# Mutating a minibinder against a ferric uptake regulator

The target was a Fur family ferric uptake regulator from Halobacteroidaceae.

Target sequence: MALKTEKDSKVRGIISDIRWQTDLHLTSQRKVILETLIENSDQHLSVDDIYSLIKEKNDFIGLATIYRNLDLLEELGVVVKRNFDDKSAKYEFIFGDKLKHHHLICESCGKVMEIENFLPDGLKEEVMETKEFQITDYSLQIYGYCKECRSNS

Starting binder, the first reference: NKRERIRQLKRAVLAQRRTLVKANRKYFKGQLKRLQQQKRRMLKQTKDPELRQKIRRAFFRIIDPVMSRYLDRLQAIFRPFRRPLQIIRRLAQQ

Modelled complex:
């Protein structure tokens, strides 16, 4: 109960920020779709995935409604469509801190891996001291050799 | 009236950001769609499982950095609007 209450509060906070920053009119169906996306924000979801997740909550929202809302959310920068596979499109929730993507890039084979958001200790302070520059955000592209290329050299 | 002026200011700021978001999406969507179509065509003509996997790896190396750049530019679009929207939010709460 305590864990569910904290999760619900965090989800409500994120939706409030989305409403403010996008001027999105929040219908009951749109709220359910947003809750589903936020609760599964570490996953890429197809429309069918979203439909099934909503159905598990004893709600019903038709596929056409889900499609229309995802198109709107993409226009507002809340989700991004990843339909670059051979099959159905998948959507990734990207609002707020989820916009940050950091990559490891193999210089030999070009393999790209995502890594967790991090900042080396003291970097902000050092940059302020040496350049009088205040860091407010960053995106890392880190180059090296993946396991396969490092082992095969 | 002040409340209506605040709403109009917010709408203008959001419309400007929305225009940039749409342009960024259009620019990258075309490139990504073309690459996916090329991948699909090559996989359609290839039955060997090992060669199919090599094709998937090759296109991943091309597509993923493009997708990463798309998301990085989206972040860059949102950031300069953060402070103006905060100021407008405070004015709206008065």

All structures and binding outcomes here were computed predictions, and none came from an experiment.

## Mutant 1

For Lys47 to Ser with Pro80 to Ala, the model expected binding to hold. Neither binder position, 47 in the loop or 80 in helix 2, made a stable target contact before or after, which probably explained the tolerance. The reference stayed.

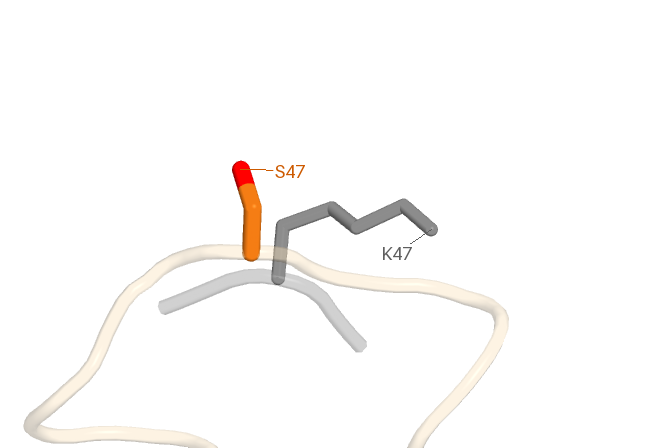
Lys47 to Ser, with the old side chain gray and the new orange; target residues, blue in close-ups, were too distant to draw. Only one of the repeated predictions is pictured each time, with dashes for its possible hydrogen bonds; the description keeps to bonds found in a majority of the models.

## Mutant 2

Arg18 to Leu and Leu32 to Met, both in helix 1, received a predicted verdict of equivalent binding. Position 18 only grazed the target with either side chain. Met32 gave up leucine's packing against target Phe84, while binder Lys22 gained a salt bridge to target Glu75, perhaps in compensation. Neither mutation was kept.

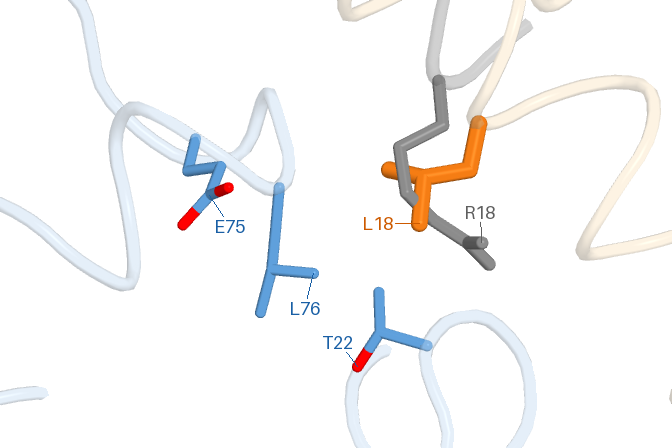
Arg18 to Leu beside target Thr22, Glu75 and Leu76.

## Mutant 3

By the model's reckoning, Leu14 to Met, Gln36 to Leu, Asp64 to Glu and Gln75 to His gave about as good a binder as the reference. Met14 and His75 preserved their predecessors' contacts. Leu36 lost hydrogen bonds to the backbone of target Phe84 and Asp85, whereas the longer Glu64 gained a salt bridge to target Arg82 and packing against Ile105 and Tyr143. Gains and losses may have cancelled, and the reference stood.

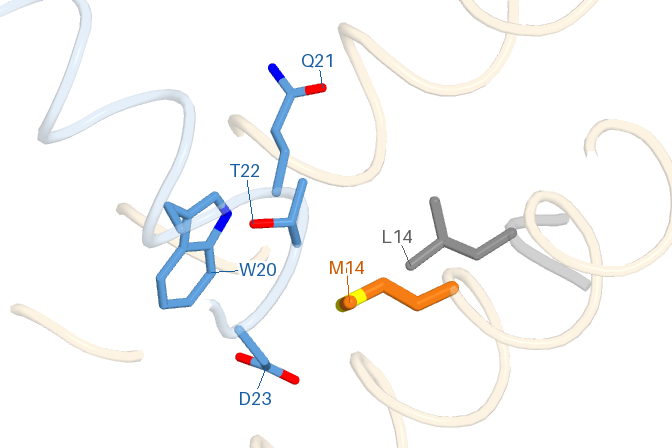
Leu14 to Met beside target Trp20, Gln21, Thr22 and Asp23.

## Mutant 4

For Leu32 to Trp with Gln36 to Phe, the model expected binding to fall. Trp32 lost contact with target Phe84, and Phe36 lay against target Asn83 and Phe84 without glutamine's hydrogen bonds. Similar losses had been tolerated in mutants 2 and 3, so the bulk of two aromatic rings a helical turn apart may have been the trouble. Both were dropped.

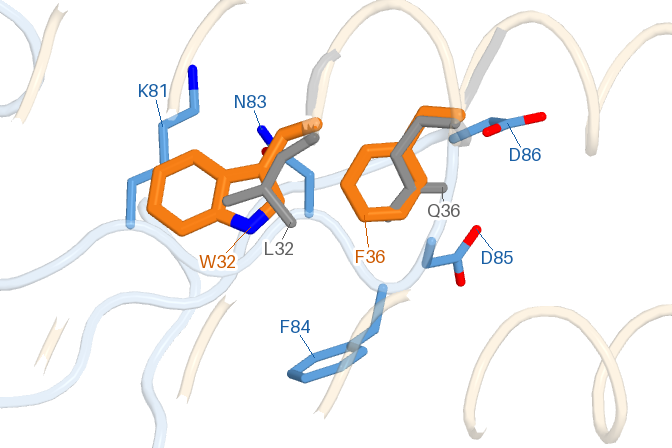
Gln36 to Phe and Leu32 to Trp near target Asn83, Phe84 and Asp85, with the old binder laid onto the new pose.

## Mutant 5

On Gln36 to Asn with Tyr70 to Phe, the computed verdict was an equivalent binder. The shorter Asn36 lost glutamine's hydrogen bonds and merely brushed target Asn83. In helix 2, Phe70 still rested on target Val80, suggesting that the tyrosine hydroxyl was dispensable. The reference was unchanged.

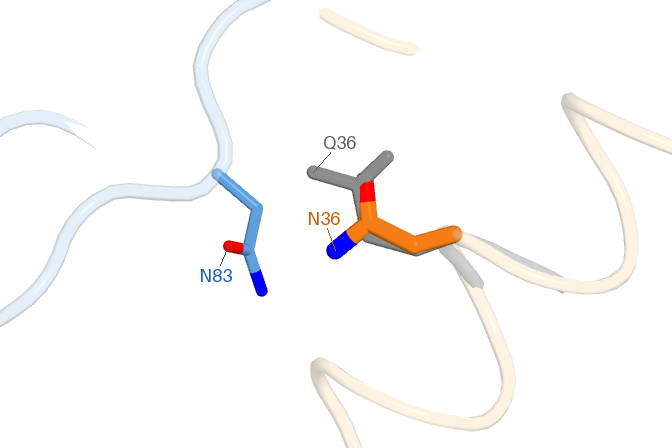
Gln36 to Asn near target Asn83, with the old binder laid onto the new pose.

## Mutant 6

The model reckoned that Phe60 to Leu with Ser68 to Gln, both in helix 2, made a stronger binder. Phe60 had found no lasting partner, but Leu60 settled against target Phe84 and Ile105, a hydrophobic patch that may have suited the smaller side chain. Position 68 remained in glancing contact, and binder Arg61 gained packing against target Tyr143. Neither mutation was tested alone, and both entered the new reference.

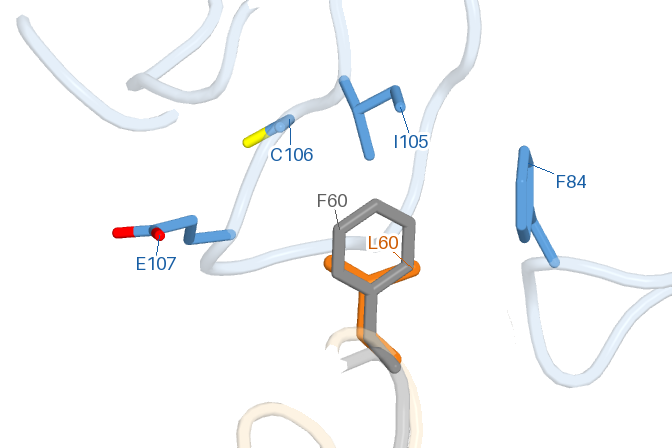
Phe60 to Leu near target Phe84, Ile105 and Glu107, with the old binder laid onto the new pose.

## Mutant 7

For Lys10 to Gly, Met67 to Arg, Leu71 to Ile and Ile88 to Thr, the model expected binding to fall sharply. It could not place this binder reliably, leaving only the old contacts as clues. Lys10 and Ile88 had lain against target Trp20, and Met67 and Leu71 against target Val80. Uncovering the tryptophan, or adding positive charge beside target Arg82, could have hurt. The set was discarded.

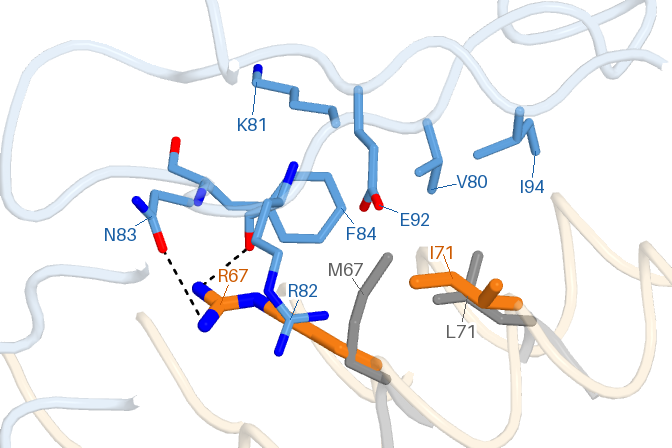
Met67 to Arg and Leu71 to Ile near target Val80, Arg82 and Ile94.

## Mutant 8

Phe78 to Arg with Arg89 to Leu, both in helix 2, drew a predicted verdict of impaired binding. Arg78 added hydrogen bonds to the backbone of target Leu76 and Gly77. Leu89 still touched target Trp20 but lost arginine's hydrogen bond to target Ser16 and salt bridge to Asp17. That loss plausibly outweighed the gain, and the reference stayed.

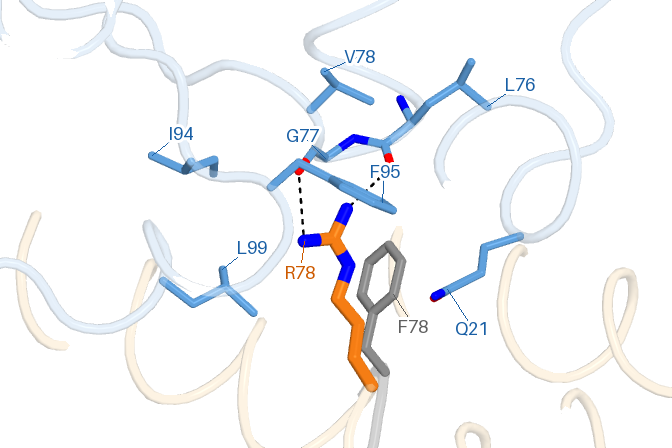
Phe78 to Arg near target Leu76, Gly77, Phe95 and Leu99.

## Mutant 9

By the model's reckoning, Val21 to Ile, Asp64 to Gln, Met67 to Thr and Arg89 to Glu made a weaker binder than the reference. Gln64 reduced a salt bridge with target Arg82 to a hydrogen bond, and the short Thr67 no longer reached target Val80. Glu89 lost the bonds to target Ser16 and Asp17 and may have been repelled by the latter. None of the four was kept.

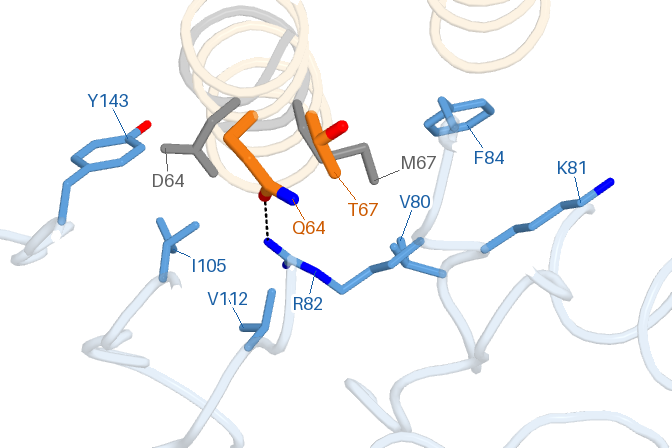
Asp64 to Gln and Met67 to Thr near target Val80, Arg82 and Tyr143.

## Mutant 10

For Lys22 to Arg with Arg25 to Leu, the model expected binding to rise. These helix 1 positions gave up salt bridges to target Glu75 and Glu74, respectively, and Leu25 lay against both glutamates instead. Exposed salt bridges often contribute little because water competes for the charges, so packing may have served better here. Binder Lys39 also gained a salt bridge to target Asp85. This mutant became the reference.

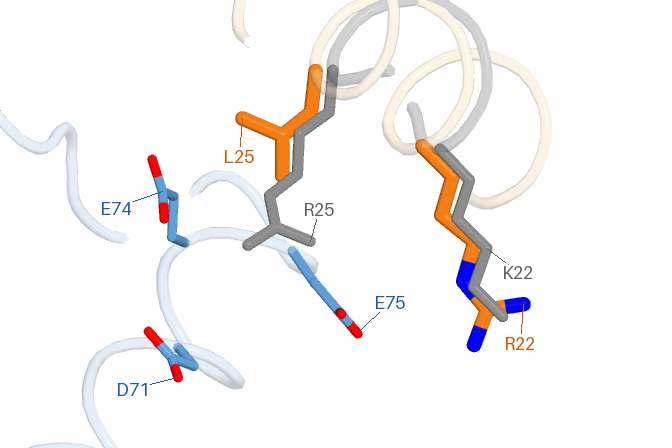
Arg25 to Leu and Lys22 to Arg beside target Asp71, Glu74 and Glu75.

## Mutant 11

On Leu14 to Ile with Arg40 to Lys, both in helix 1, the modelled verdict was equivalent binding. Ile14 kept leucine's contacts with target Gln21 and Asp23 and added Thr22, while position 40 stayed off the interface. Binder Asp64 lost its salt bridge to target Arg82 without evident cost. These conservative mutations were not retained.

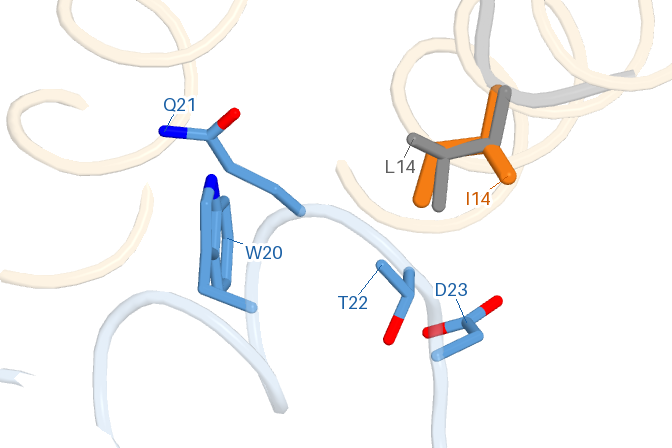
Leu14 to Ile beside target Trp20, Gln21, Thr22 and Asp23.

## Mutant 12

The model reckoned that Leu14 to Met with Tyr70 to Ile made a far weaker binder. Met14 retained leucine's contacts and had been tolerated in mutant 3, so suspicion fell on Ile70. It still met target Val80, but binder Met67 lost its packing there and binder Leu74 left target Gly77. An aromatic ring at position 70 may have supported this stretch of helix 2. The reference stood.

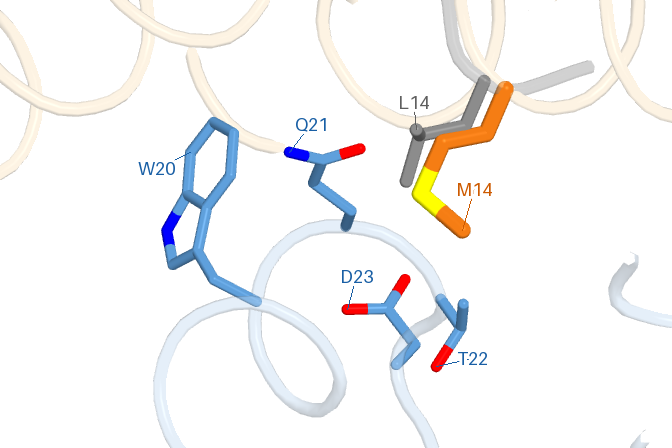
Leu14 to Met beside target Trp20, Gln21, Thr22 and Asp23.

## Mutant 13

For Lys10 to Leu, Val21 to Leu, Arg22 to Lys and Arg89 to Ile, the model expected binding to fall steeply. No trustworthy bound structure emerged. Positions 21 and 22 had only skimmed the target, but Lys10 and Arg89 had both contacted target Trp20 while pairing with its neighbours Asp23 and Asp17. Losing both polar anchors was the likeliest cause, and the mutant was set aside.

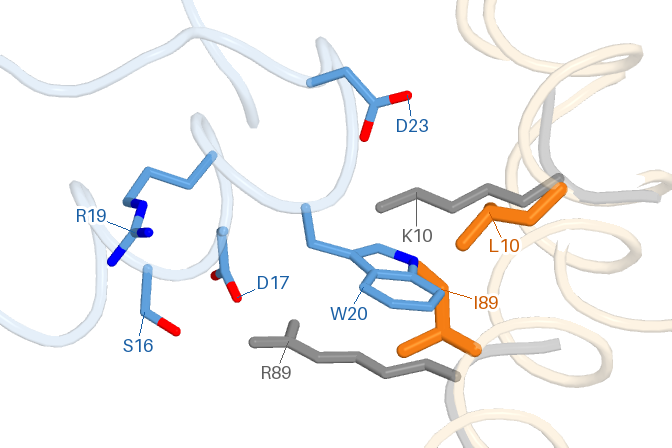
Arg89 to Ile and Lys10 to Leu near target Asp17, Trp20 and Asp23, with the mutant laid onto the earlier design's pose.

## Mutant 14

Arg17 to Ala, Lys39 to Leu, Leu74 to Lys and Ala92 to Ile received a predicted verdict of severely impaired binding. The new complex was too uncertain to read. Arg17 had hydrogen-bonded to target Gln21 and Lys39 had paired with target Asp85, roles that nonpolar side chains could not fill. Lys74 put charge where leucine had met target Gly77 and Leu99, and Ile92 may have crowded target Trp20. All were dropped.

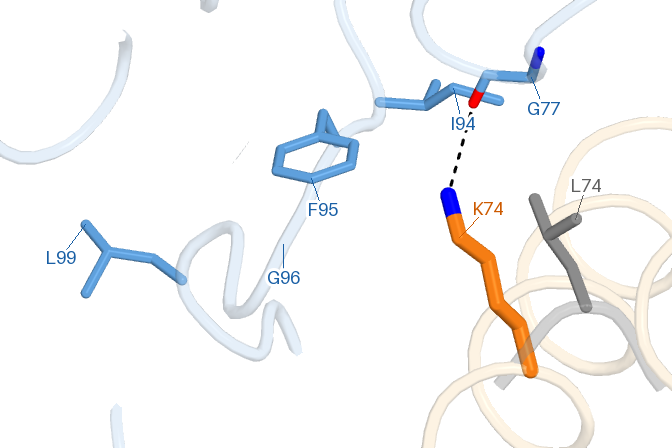
Leu74 to Lys near target Gly77, Ile94, Phe95 and Leu99.

## Mutant 15

By the model's reckoning, Lys2 to Arg, Lys10 to His, Arg17 to Gln and Val21 to Ile, all in helix 1, made a stronger binder than the reference. His10 lost the salt bridge to target Asp23 but still lay against target Trp20 and hydrogen-bonded to its backbone. Gln17 preserved the backbone bond to target Gln21, and position 2 remained out of contact. The larger Ile21 turned a light touch on target Leu76 into packing, a possible source of the gain, although it had not rescued mutant 9. All four were carried forward.

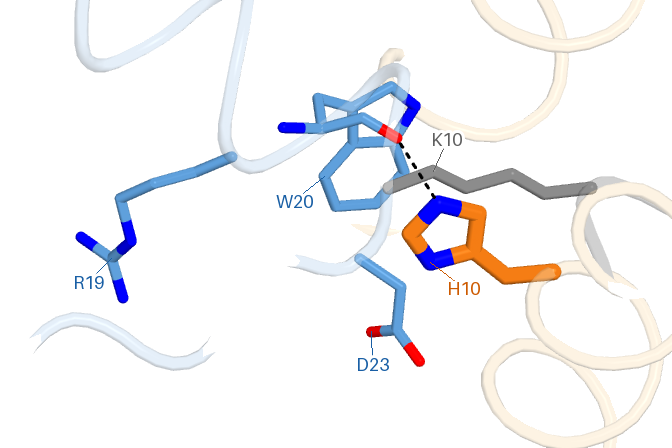
Lys10 to His beside target Arg19, Trp20 and Asp23.

## Mutant 16

For Gly30 to Ala in helix 1 with Pro65 to Ala in helix 2, the model expected binding to hold. Alanine generally suits helices better than glycine or proline, but neither position engaged the target before or after. The reference was unchanged.

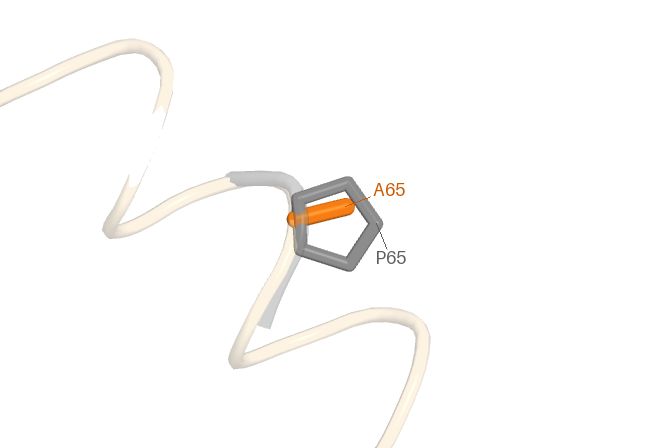
Pro65 to Ala, with no target residue near enough to draw.

## Mutant 17

On Leu14 to Ala, Leu25 to Met, Arg56 to Tyr and Arg57 to Lys, the computed verdict was an equivalent binder. The small Ala14 lost packing against target Gln21 and Thr22, Met25 kept leucine's contacts, and position 56 still only grazed target Asp85. Lys57 added a salt bridge to target Glu107, possibly offsetting the loss. None was adopted.

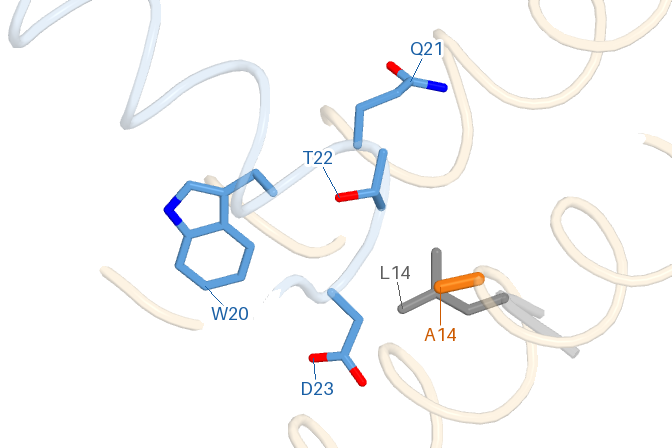
Leu14 to Ala beside target Trp20, Gln21, Thr22 and Asp23.

## The final design

Mutant 15 was the best overall, with a confidently modelled interface and far better predicted binding than the starting binder. It combined its own mutations with those of mutants 6 and 10.

Final sequence: NRRERIRQLHRAVLAQQRTLIRANLKYFKGQLKRLQQQKRRMLKQTKDPELRQKIRRAFLRIIDPVMQRYLDRLQAIFRPFRRPLQIIRRLAQQ

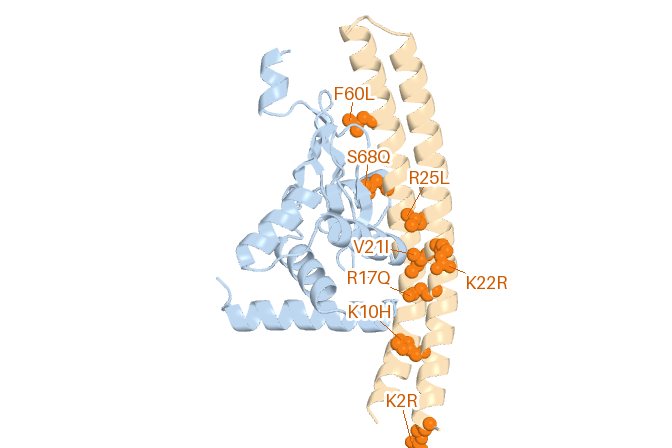
The final complex, with the target pale blue, the binder pale orange and side chains that differ from the start as orange spheres.

## What the predictions favored

Around target Trp20, the predictions favored packing combined with hydrogen bonding: binder His10 or Lys10, Gln17 or Arg17, hydrophobic Ile88, and Arg89 reaching target Ser16 and Asp17. Against target Glu74 to Leu76, they favored designs with nonpolar Ile21 and Leu25.

Along helix 2, they favored a hydrophobic face: Leu60 against target Ile105; Met67, an aromatic residue at 70 and Leu71 around target Val80; and Leu74 and Phe78 over target Gly77. Binder position 14 and the tested sites outside the interface appeared permissive.

The predictions argued against replacing binder Arg89, removing hydrogen-bond donors at 10 or 17, putting polar or charged residues at 67 or 74, losing the ring at 70, and pairing bulky aromatics at 32 and 36. Because every mutant combined mutations, each of these preferences remained an inference.